# Designing a minibinder against a TfoX N-terminal domain

The surface this binder covers runs from the target's N-terminal tail, across a phenylalanine-bearing loop and nearby strands, to a patch of aromatic side chains bordered by lysines. The target is a TfoX N-terminal domain-containing protein, possibly just one domain of it, and the binder is a 63-residue helical miniprotein. All structures and binding effects here are computed, and none has been tested experimentally.

Target sequence: MAPAVYNPGHKAVLDDLLLALPGVEPGKMFGYPAYYVKGKLFACVYENGVGIKVPAAMAAKRAGQPGITWFVPLGRRQMKEWIRIDRDTSEEYRNDKEIFSAAIAYVSTLAK

Starting binder: DMEYSEEMEKDYKMVLKVLKVEEEGKEFDEDISEAYEMISIFTNRAVEYLKFFKENGIEPEVQ

Computed backbone of the complex, before any changes:
């Protein structure tokens, strides 16, 4: 079985950016680097991009902006709350802090 | 090529839990709904995990 393929530079930047935030914990999901708040996944490093869970209205608004598409691993478009952000360099994800903050806030409100 | 690990087994158990609920026709609770979301995101990996564990004869207990 092949290992999960992800960009280590993206992981390094997201570790630095996200793990400094209150309540954010690192982990893995199916071998991909993953980030959790209150035990719920809100972001992952997937191939050469980053997947992020946001409110459906925000996902619909952001999809189609530069570097932002629906997160559709294997071409499945059933995830109305998941977007993929692609950046030319890993450091550019620091410019996406507002989106990550929105994801953390949203996922934190999901009932247990 | 990946080798067996406890993290890999944890993810596989999540897949088995979903399959067991479907087989038994039980209603979804929040824990199962979260597992379905993860599998929907990572469908290809879930399938690869099923094949890997079956081919290697590894049958972890699911609860």
């Amino acid at each position: 079985m092949a290992p999960a393929v992800y960009n280590p530079g993206h992981k390094a930047v997201l570790d630095d950016l996200l793990l400094a935030l209150p309540g954010v914990e690192p982990g893995k999901m199916f071998g991909y680097p993953a980030y959790y708040v209150k035990g719920k996944l809100f972001a992952c490093v997937y191939e050469n991009g980053v997947g992020i869970k946001v409110p459906a209205a925000m996902a619909a608004k952001r999809a189609g902006q530069p570097g932002i598409t629906w997160f559709v691993p294997l071409g499945r478009r059933q995830m109305k709350e998941w977007i993929r952000i692609d950046r030319d360099t890993s450091e550019e994800y620091r410019n996406d802090k507002e989106i990550f903050s929105a994801a953390i806030a949203y996922v934190s409100t999901l009932a247990k | 090529d990946m080798e067996y690990s406890e993290e890999m087994e944890k993810d596989y158990k999540m897949v088995l839990k979903v399959l067991k609920v479907e087989e038994e026709g039980k209603e979804f609770d929040e824990d199962i709904s979260e597992a379905y979301e993860m599998i929907s995101i990572f469908t290809n990996r879930a399938v690869e995990y099923l094949k890997f564990f079956k081919e290697n004869g590894i049958e972890p207990e699911v609860q």

The binder's first helix lies against target Met29 and Phe30. Its second helix faces target Lys40, Lys53, Met79 and Trp82, and its third meets target Phe30, Tyr32 and the tail. Each trial makes substitutions in the template, meaning the best design so far, and is compared with it.

## The target's tail and aromatic patches

Trial 1 is E7D+R45P. Binder Glu7 grazes target Lys28, while binder Arg45 lies against target Ala4, Phe30 and Tyr32 and hydrogen-bonds to the backbone of Ala2 and Phe30. Computed binding is essentially unchanged, and the template stays. Asp7 makes no lasting contact, and Pro45 keeps only the two aromatic partners, which suggests that the arginine's hydrogen bonds are dispensable.

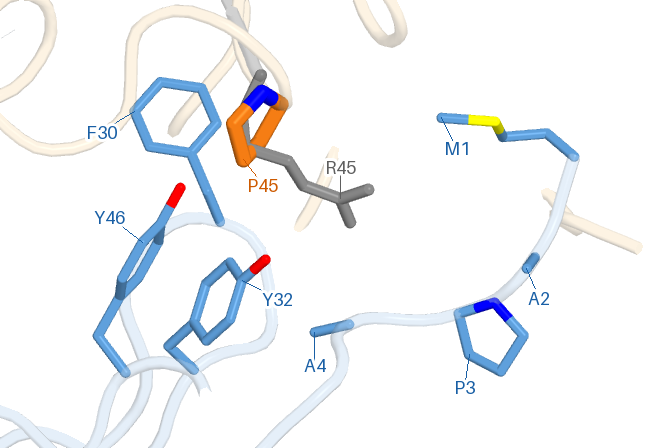
R45P near target Ala4, Phe30 and Tyr32, with the old side chain in gray, the new one in orange and target residues in blue. Dashes in these pictures mark polar contacts in a single prediction; the text follows the consensus of the predictions, so the two can differ.

Trial 2 combines I41L+T43K. Binder Ile41 rests on target Phe71 and Trp82, and binder Thr43 only brushes target Leu74 and Arg76. The pair is predicted to strengthen binding and is carried forward. Leu41 adds target Met79 to its partners, Lys43 lies along target Leu74, and binder Phe28 and Tyr36 engage the target's Leu74–Arg77 stretch. Fuller nonpolar contact probably helps, though the credit cannot be divided.

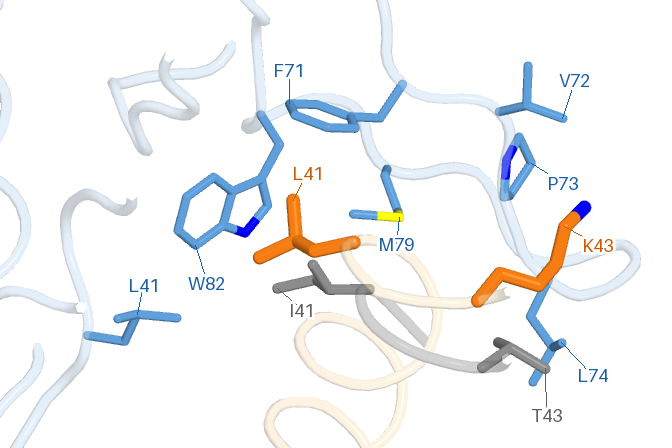
I41L and T43K with target Phe71, Leu74, Met79 and Trp82.

Trial 3 makes D1S+R45M. Binder Asp1 skims the target's first three residues, and binder Arg45 sits on target Ala4, Phe30 and Tyr32, hydrogen-bonded to the Ala2 backbone. Computed binding goes up, making this the template. Ser1 hardly meets the target, while Met45 retains the packing and adds target Pro3. A flexible, uncharged chain plausibly suits this nonpolar site, although Ser1 may contribute.

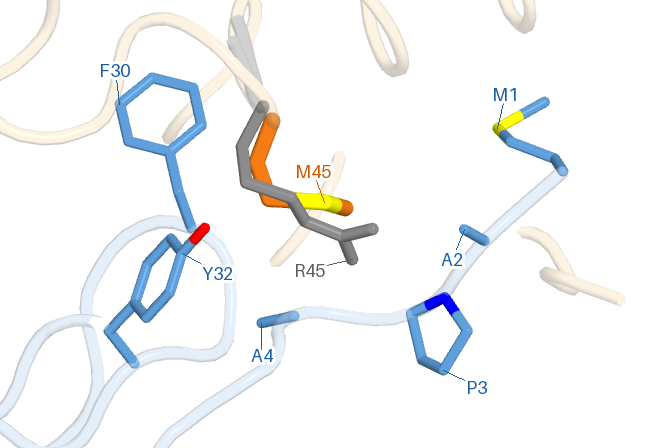
R45M among target Pro3, Ala4, Phe30 and Tyr32.

## Around target Trp82 and Tyr46

In trial 4, F28W+L41G, the substitutions replace binder Phe28, which leans on target Arg77, and binder Leu41, which contacts target Phe71, Met79 and Trp82. The variant ranks far worse and has no reliable bound structure. Glycine would leave the hydrophobic patch uncovered and could loosen the helix, but the bulkier Trp28 may also be responsible.

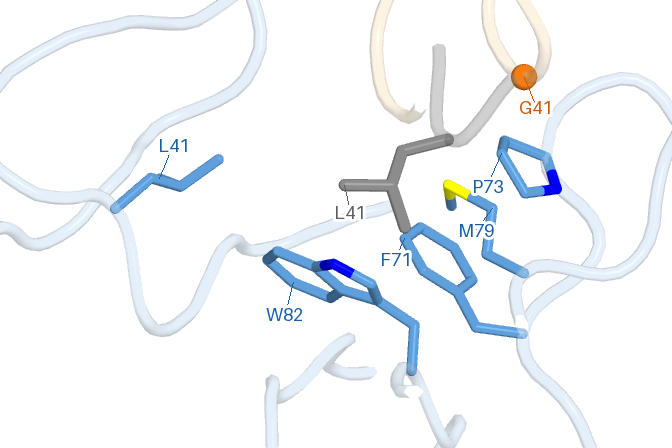
L41G opposite target Phe71, Met79 and Trp82.

Trial 5 introduces M2W+N44W. Binder Met2 touches target Met1, and binder Asn44 hydrogen-bonds to target Tyr46. The modelled interaction gets weaker, so the template stands. Trp2 spreads over the target's tail, and Trp44 reaches target Tyr32, Tyr46, Pro73 and Leu74. However, the Tyr46 hydrogen bond disappears, as do the contacts of binder Phe28 and Tyr36 with target Gly75 and Arg77. The large rings may gain surface at the expense of fit.

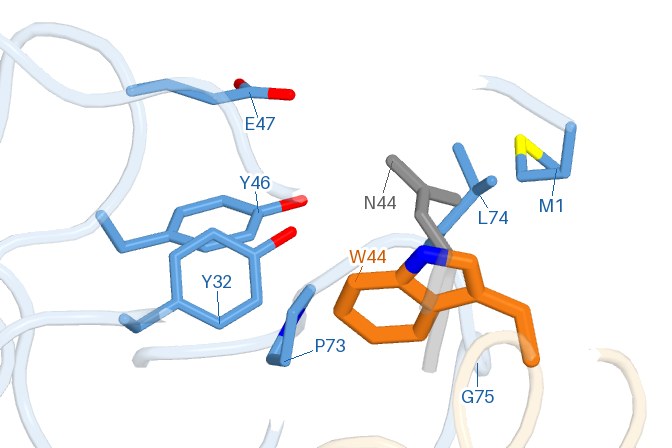
N44W near target Tyr32, Tyr46, Pro73 and Leu74.

Trial 6 is F28D+E37Y. Binder Phe28 contacts target Arg77, and binder Glu37 forms a salt bridge with target Lys53 and a hydrogen bond with Trp82, despite the nearby negative charge of Glu81. The pair is predicted to destabilize the complex severely, leaving its arrangement uncertain. Tyrosine cannot form that salt bridge, and aspartate removes a ring that may support the binder's fold.

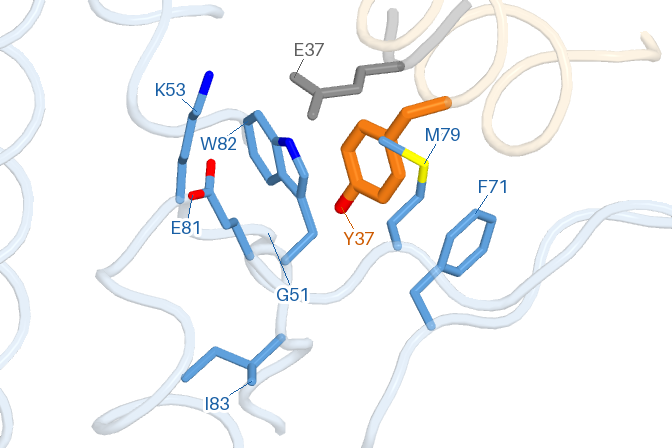
E37Y beside target Lys53, Glu81 and Trp82.

## Either side of target Phe30

Trial 7 pairs S1V+M45I. Binder Ser1 grazes target Met1, and binder Met45 spans target Pro3, Ala4, Phe30 and Tyr32. Computed binding goes down sharply. Val1 remains peripheral, Ile45 keeps only the aromatic contacts, and binder Met14 loses target Met29. Shorter reach is an incomplete explanation, since proline was tolerated with the same two partners. Isoleucine's branching near the backbone may fit poorly.

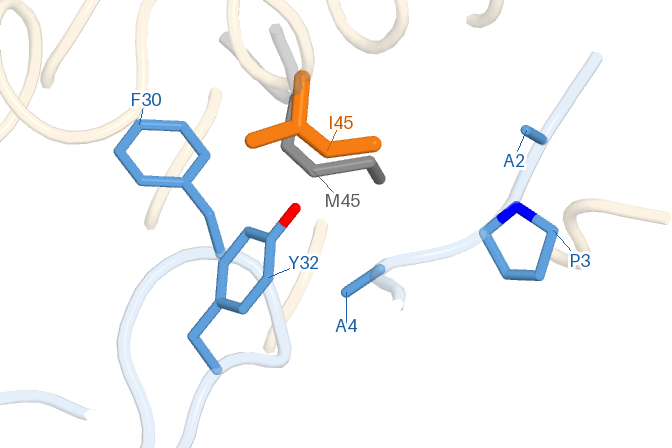
M45I with target Pro3, Ala4, Phe30 and Tyr32.

Trial 8 tests D11Y+N44E. Binder Asp11 touches target Phe30 and hydrogen-bonds to its backbone, while binder Asn44 bonds to target Tyr46. This design ranks much worse. Tyr11 covers target Met29 and Phe30 without the backbone bond, and binder Met14 loses Met29. Glu44 preserves its hydrogen bond but puts a negative charge near target Glu47. Both the lost bond and the repulsion are plausible costs.

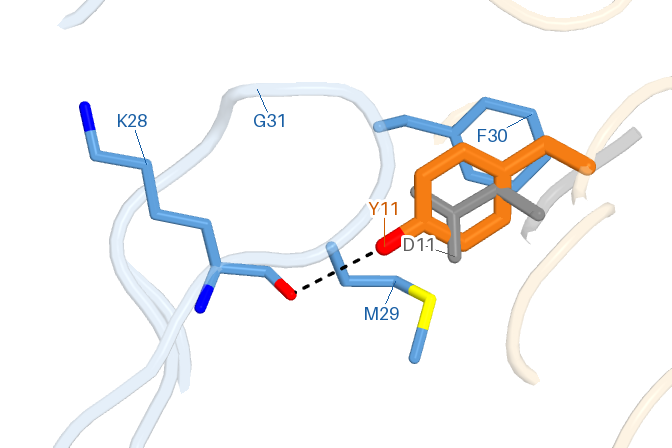
D11Y next to target Met29 and Phe30.

## The target's Leu74 loop

Trial 9 makes E30G+K43G. Binder Glu30 pairs with target Lys112, and binder Lys43 lies on target Leu74 and hydrogen-bonds to the Val72 backbone. The substitutions are predicted to weaken binding and are dropped. Gly30 has no persistent partner, Gly43 scarcely reaches Leu74, and binder Phe28 and Tyr36 release target Gly75 and Arg77. Lost contacts and added helix flexibility could both matter.

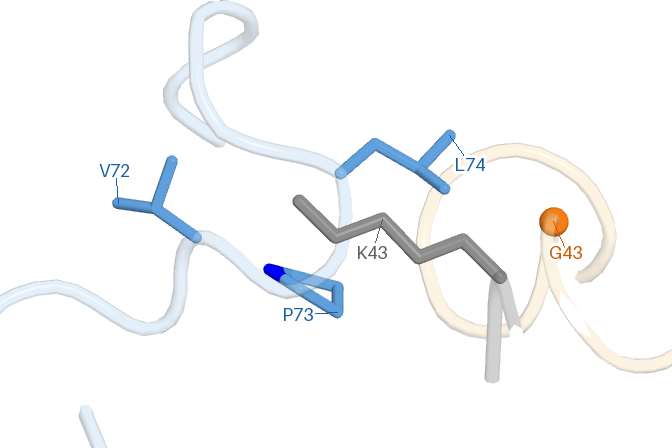
K43G alongside target Val72, Pro73 and Leu74.

Trial 10 is F28L+Y36F. Both binder rings contact target Arg77, and Tyr36 also hydrogen-bonds to the backbone of target Gly75 and Arg77. The modelled interaction gets far weaker, with no dependable placement of the binder. Phenylalanine lacks the hydrogen-bonding hydroxyl, but all three variants replacing binder Phe28 have fared this way, so that ring may be what matters.

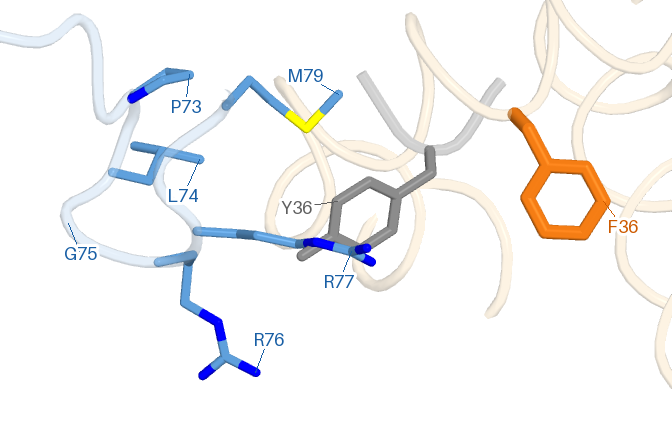
Y36F near target Gly75, Arg76 and Arg77.

## Target Met29, Phe30 and their surroundings

Trial 11 brings A35M+M38N. Binder Ala35 has no regular target contact, and binder Met38 rests on target Met29 and Leu41. The pair is predicted to stabilize the complex and enters the template. Met35 also stays clear of the target, Asn38 keeps both partners, and binder Asn44 gains target Leu74. Binder Phe28 and Tyr36 lose their Gly75 and Arg77 contacts, which therefore seem optional. The contacts do not clearly explain the gain; repacking within the binder is one possibility.

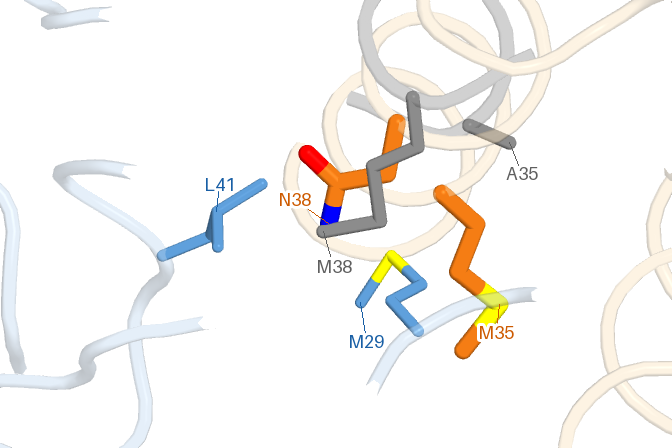
M38N and A35M, shown with target Met29 and Leu41.

Trial 12 is V15I+D29S. Binder Val15 touches target Phe30, and binder Asp29 has no consistent partner. The variant ranks about level with the template, which is retained. Ile15 still meets Phe30 and Ser29 stays off the interface, so the extra carbon seems to fit without adding anything useful.

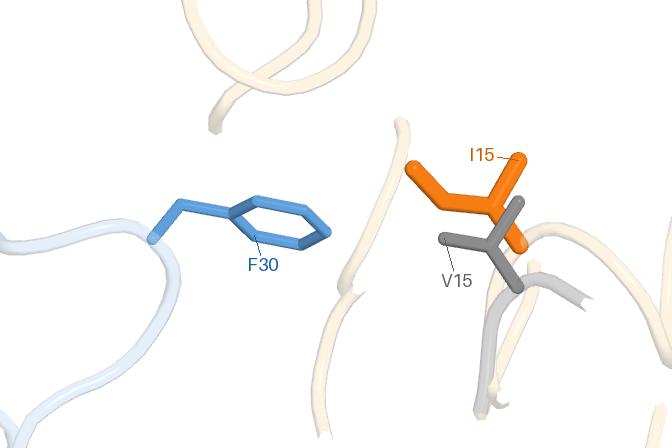
V15I against target Phe30.

Trial 13 combines M45I+E48S. Binder Met45 covers target Pro3, Ala4, Phe30 and Tyr32, and binder Glu48 touches target Met1. Computed binding goes down, even though binder Phe28 and Tyr36 regain target contacts. Ser48 keeps Met1, but Ile45 holds only Ala4 and Phe30. Two losses with different companion substitutions suggest that isoleucine suits this site less well than methionine.

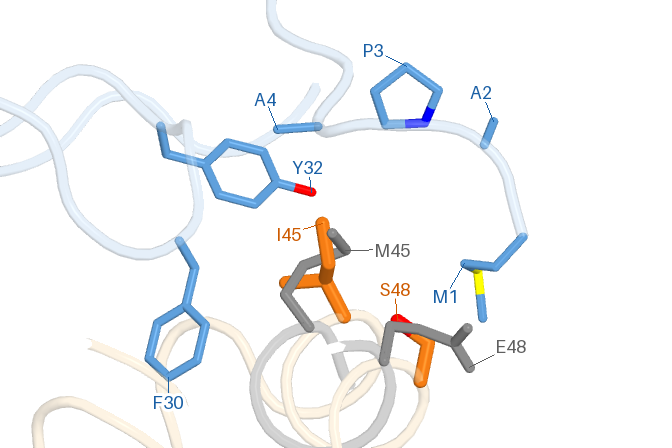
M45I and E48S with the target's tail, Phe30 and Tyr32.

## The central contacts and their flanks

Trial 14 makes E37D+F42Y. Binder Glu37 bonds to target Lys53 and Trp82, and binder Phe42 nestles among target Met29, Phe30, Tyr32, Cys44 and Tyr46. These chemically modest substitutions are predicted to weaken binding drastically, and no trustworthy complex emerges. Aspartate may fall short of its partners, or the added hydroxyl may crowd a largely nonpolar pocket.

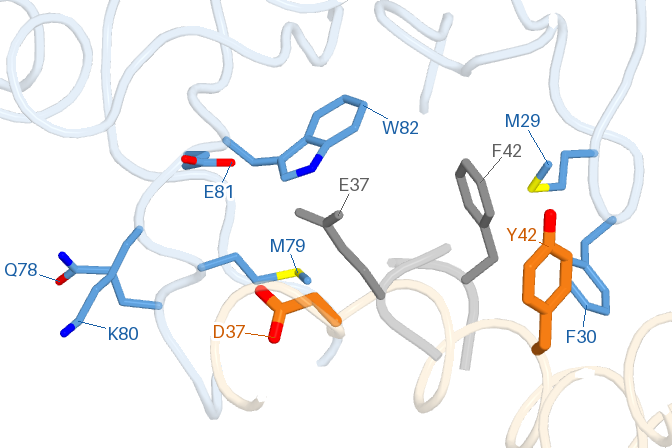
F42Y and E37D overlaid on the template's pose, with target Met29, Phe30, Glu81 and Trp82.

Trial 15 tests L41Y+F42M. Binder Leu41 sits on target Phe71, Met79 and Trp82, and neighbouring Phe42 occupies the pocket beside target Phe30. The result ranks far worse, with its binding mode unresolved. Tyrosine may be too large for the first site, and methionine may lack the flat shape that suits the second.

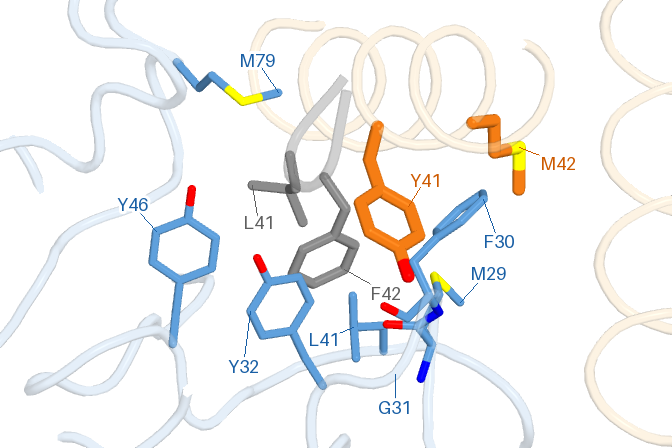
F42M and L41Y superimposed on the template's pose, near target Met29, Phe30, Tyr32 and Met79.

Trial 16 is E7M+D31L. Binder Glu7 just brushes target Lys28, and binder Asp31 makes no sustained target contact. Computed binding goes down steeply, and the binder has no well-defined position. The contacts do not account for this. Replacing two acids with hydrophobic residues might disturb the binder's fold or charge balance.

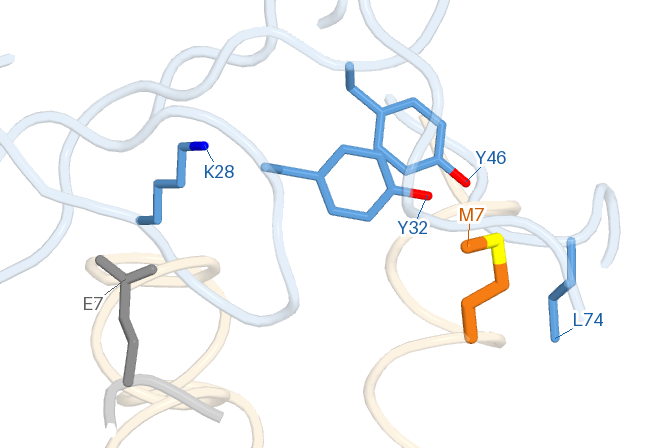
E7M placed on the template's pose, with target Lys28, Tyr32, Tyr46 and Leu74.

Trial 17 introduces E34P+M45F. Binder Glu34 forms a salt bridge with target Lys40, and binder Met45 lies between the target's tail, Phe30 and Tyr32. The pair is predicted to destabilize the complex greatly, yielding no credible bound structure. Proline removes the charge and probably distorts the second helix, so the effect of Phe45 alone is unknown.

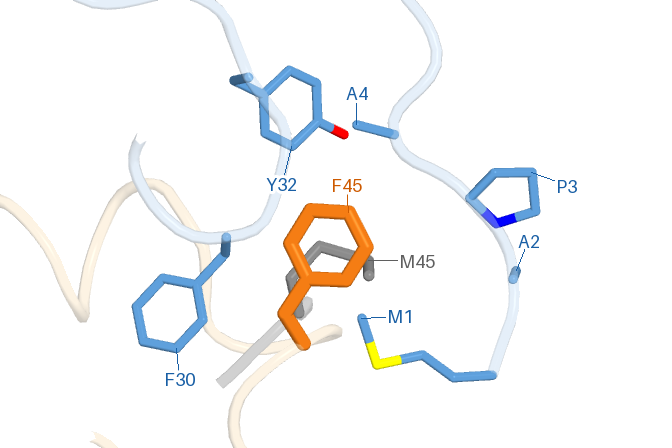
M45F near target Pro3, Ala4, Phe30 and Tyr32.

Trial 18 pairs N38F+A46Q. Binder Asn38 contacts target Met29 and Leu41, and binder Ala46 sits against target Phe30. The modelled interaction gets much weaker, and the docking is uncertain. Position 38 has accepted methionine and asparagine but may lack room for a ring, while glutamine may crowd Phe30.

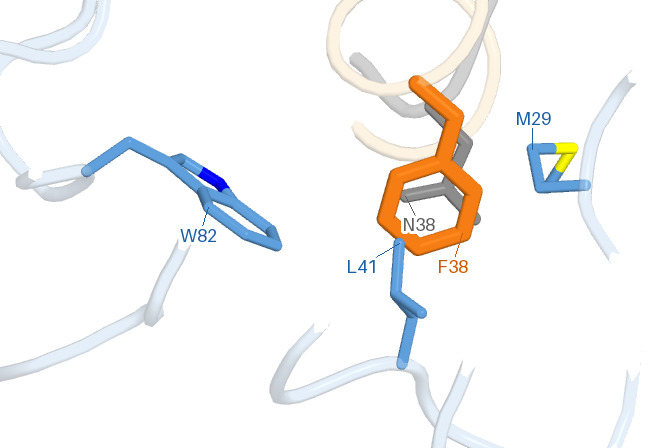
N38F beside target Met29, Leu41 and Trp82.

## What the target wants from a binder

The best design comes from trial 11 and carries D1S+A35M+M38N+I41L+T43K+R45M. It ranks far better than the start, and its interface is predicted with confidence.

Final binder: SMEYSEEMEKDYKMVLKVLKVEEEGKEFDEDISEMYENISLFKNMAVEYLKFFKENGIEPEVQ

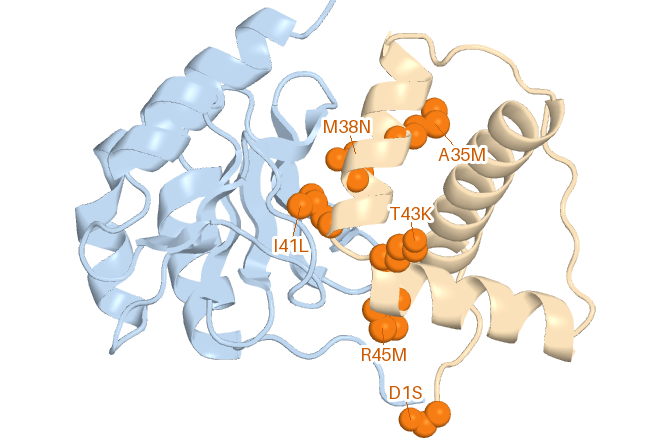
The final complex, with the target in pale blue, the binder in pale orange and side chains that differ from the start as orange spheres.

The predictions favor a closely fitted hydrophobic centre, although every substitution came in a pair and individual roles are inferred. Binder Phe42 supplies a plain aromatic ring for the pocket of target Met29, Phe30, Tyr32, Cys44 and Tyr46. Binder Leu41 gives a medium aliphatic chain to target Phe71, Met79 and Trp82, and flexible Met45 links the target's tail to Phe30 and Tyr32. Binder Met14, Val15, Ile39, Ala46 and Tyr49 complete the enclosure of target Phe30.

Around that centre, the models favor binder Asp11 for the target's Phe30 backbone, full-length glutamates at 34 and 37 for target Lys40 and Lys53, and a long chain at 43 for target Leu74. Asparagine serves at binder 38, alongside Met35, and at 44. Binder Phe28 and the acids at 7 and 31 appear worth keeping despite little final contact with the target.

The predictions argue against isoleucine at binder 45, large rings at 11, 38, 41 or 44, an acid near target Glu47, and glycine or proline within the second helix. They favor side chains that match each site's shape and preserve its polar partners over those that simply cover more surface.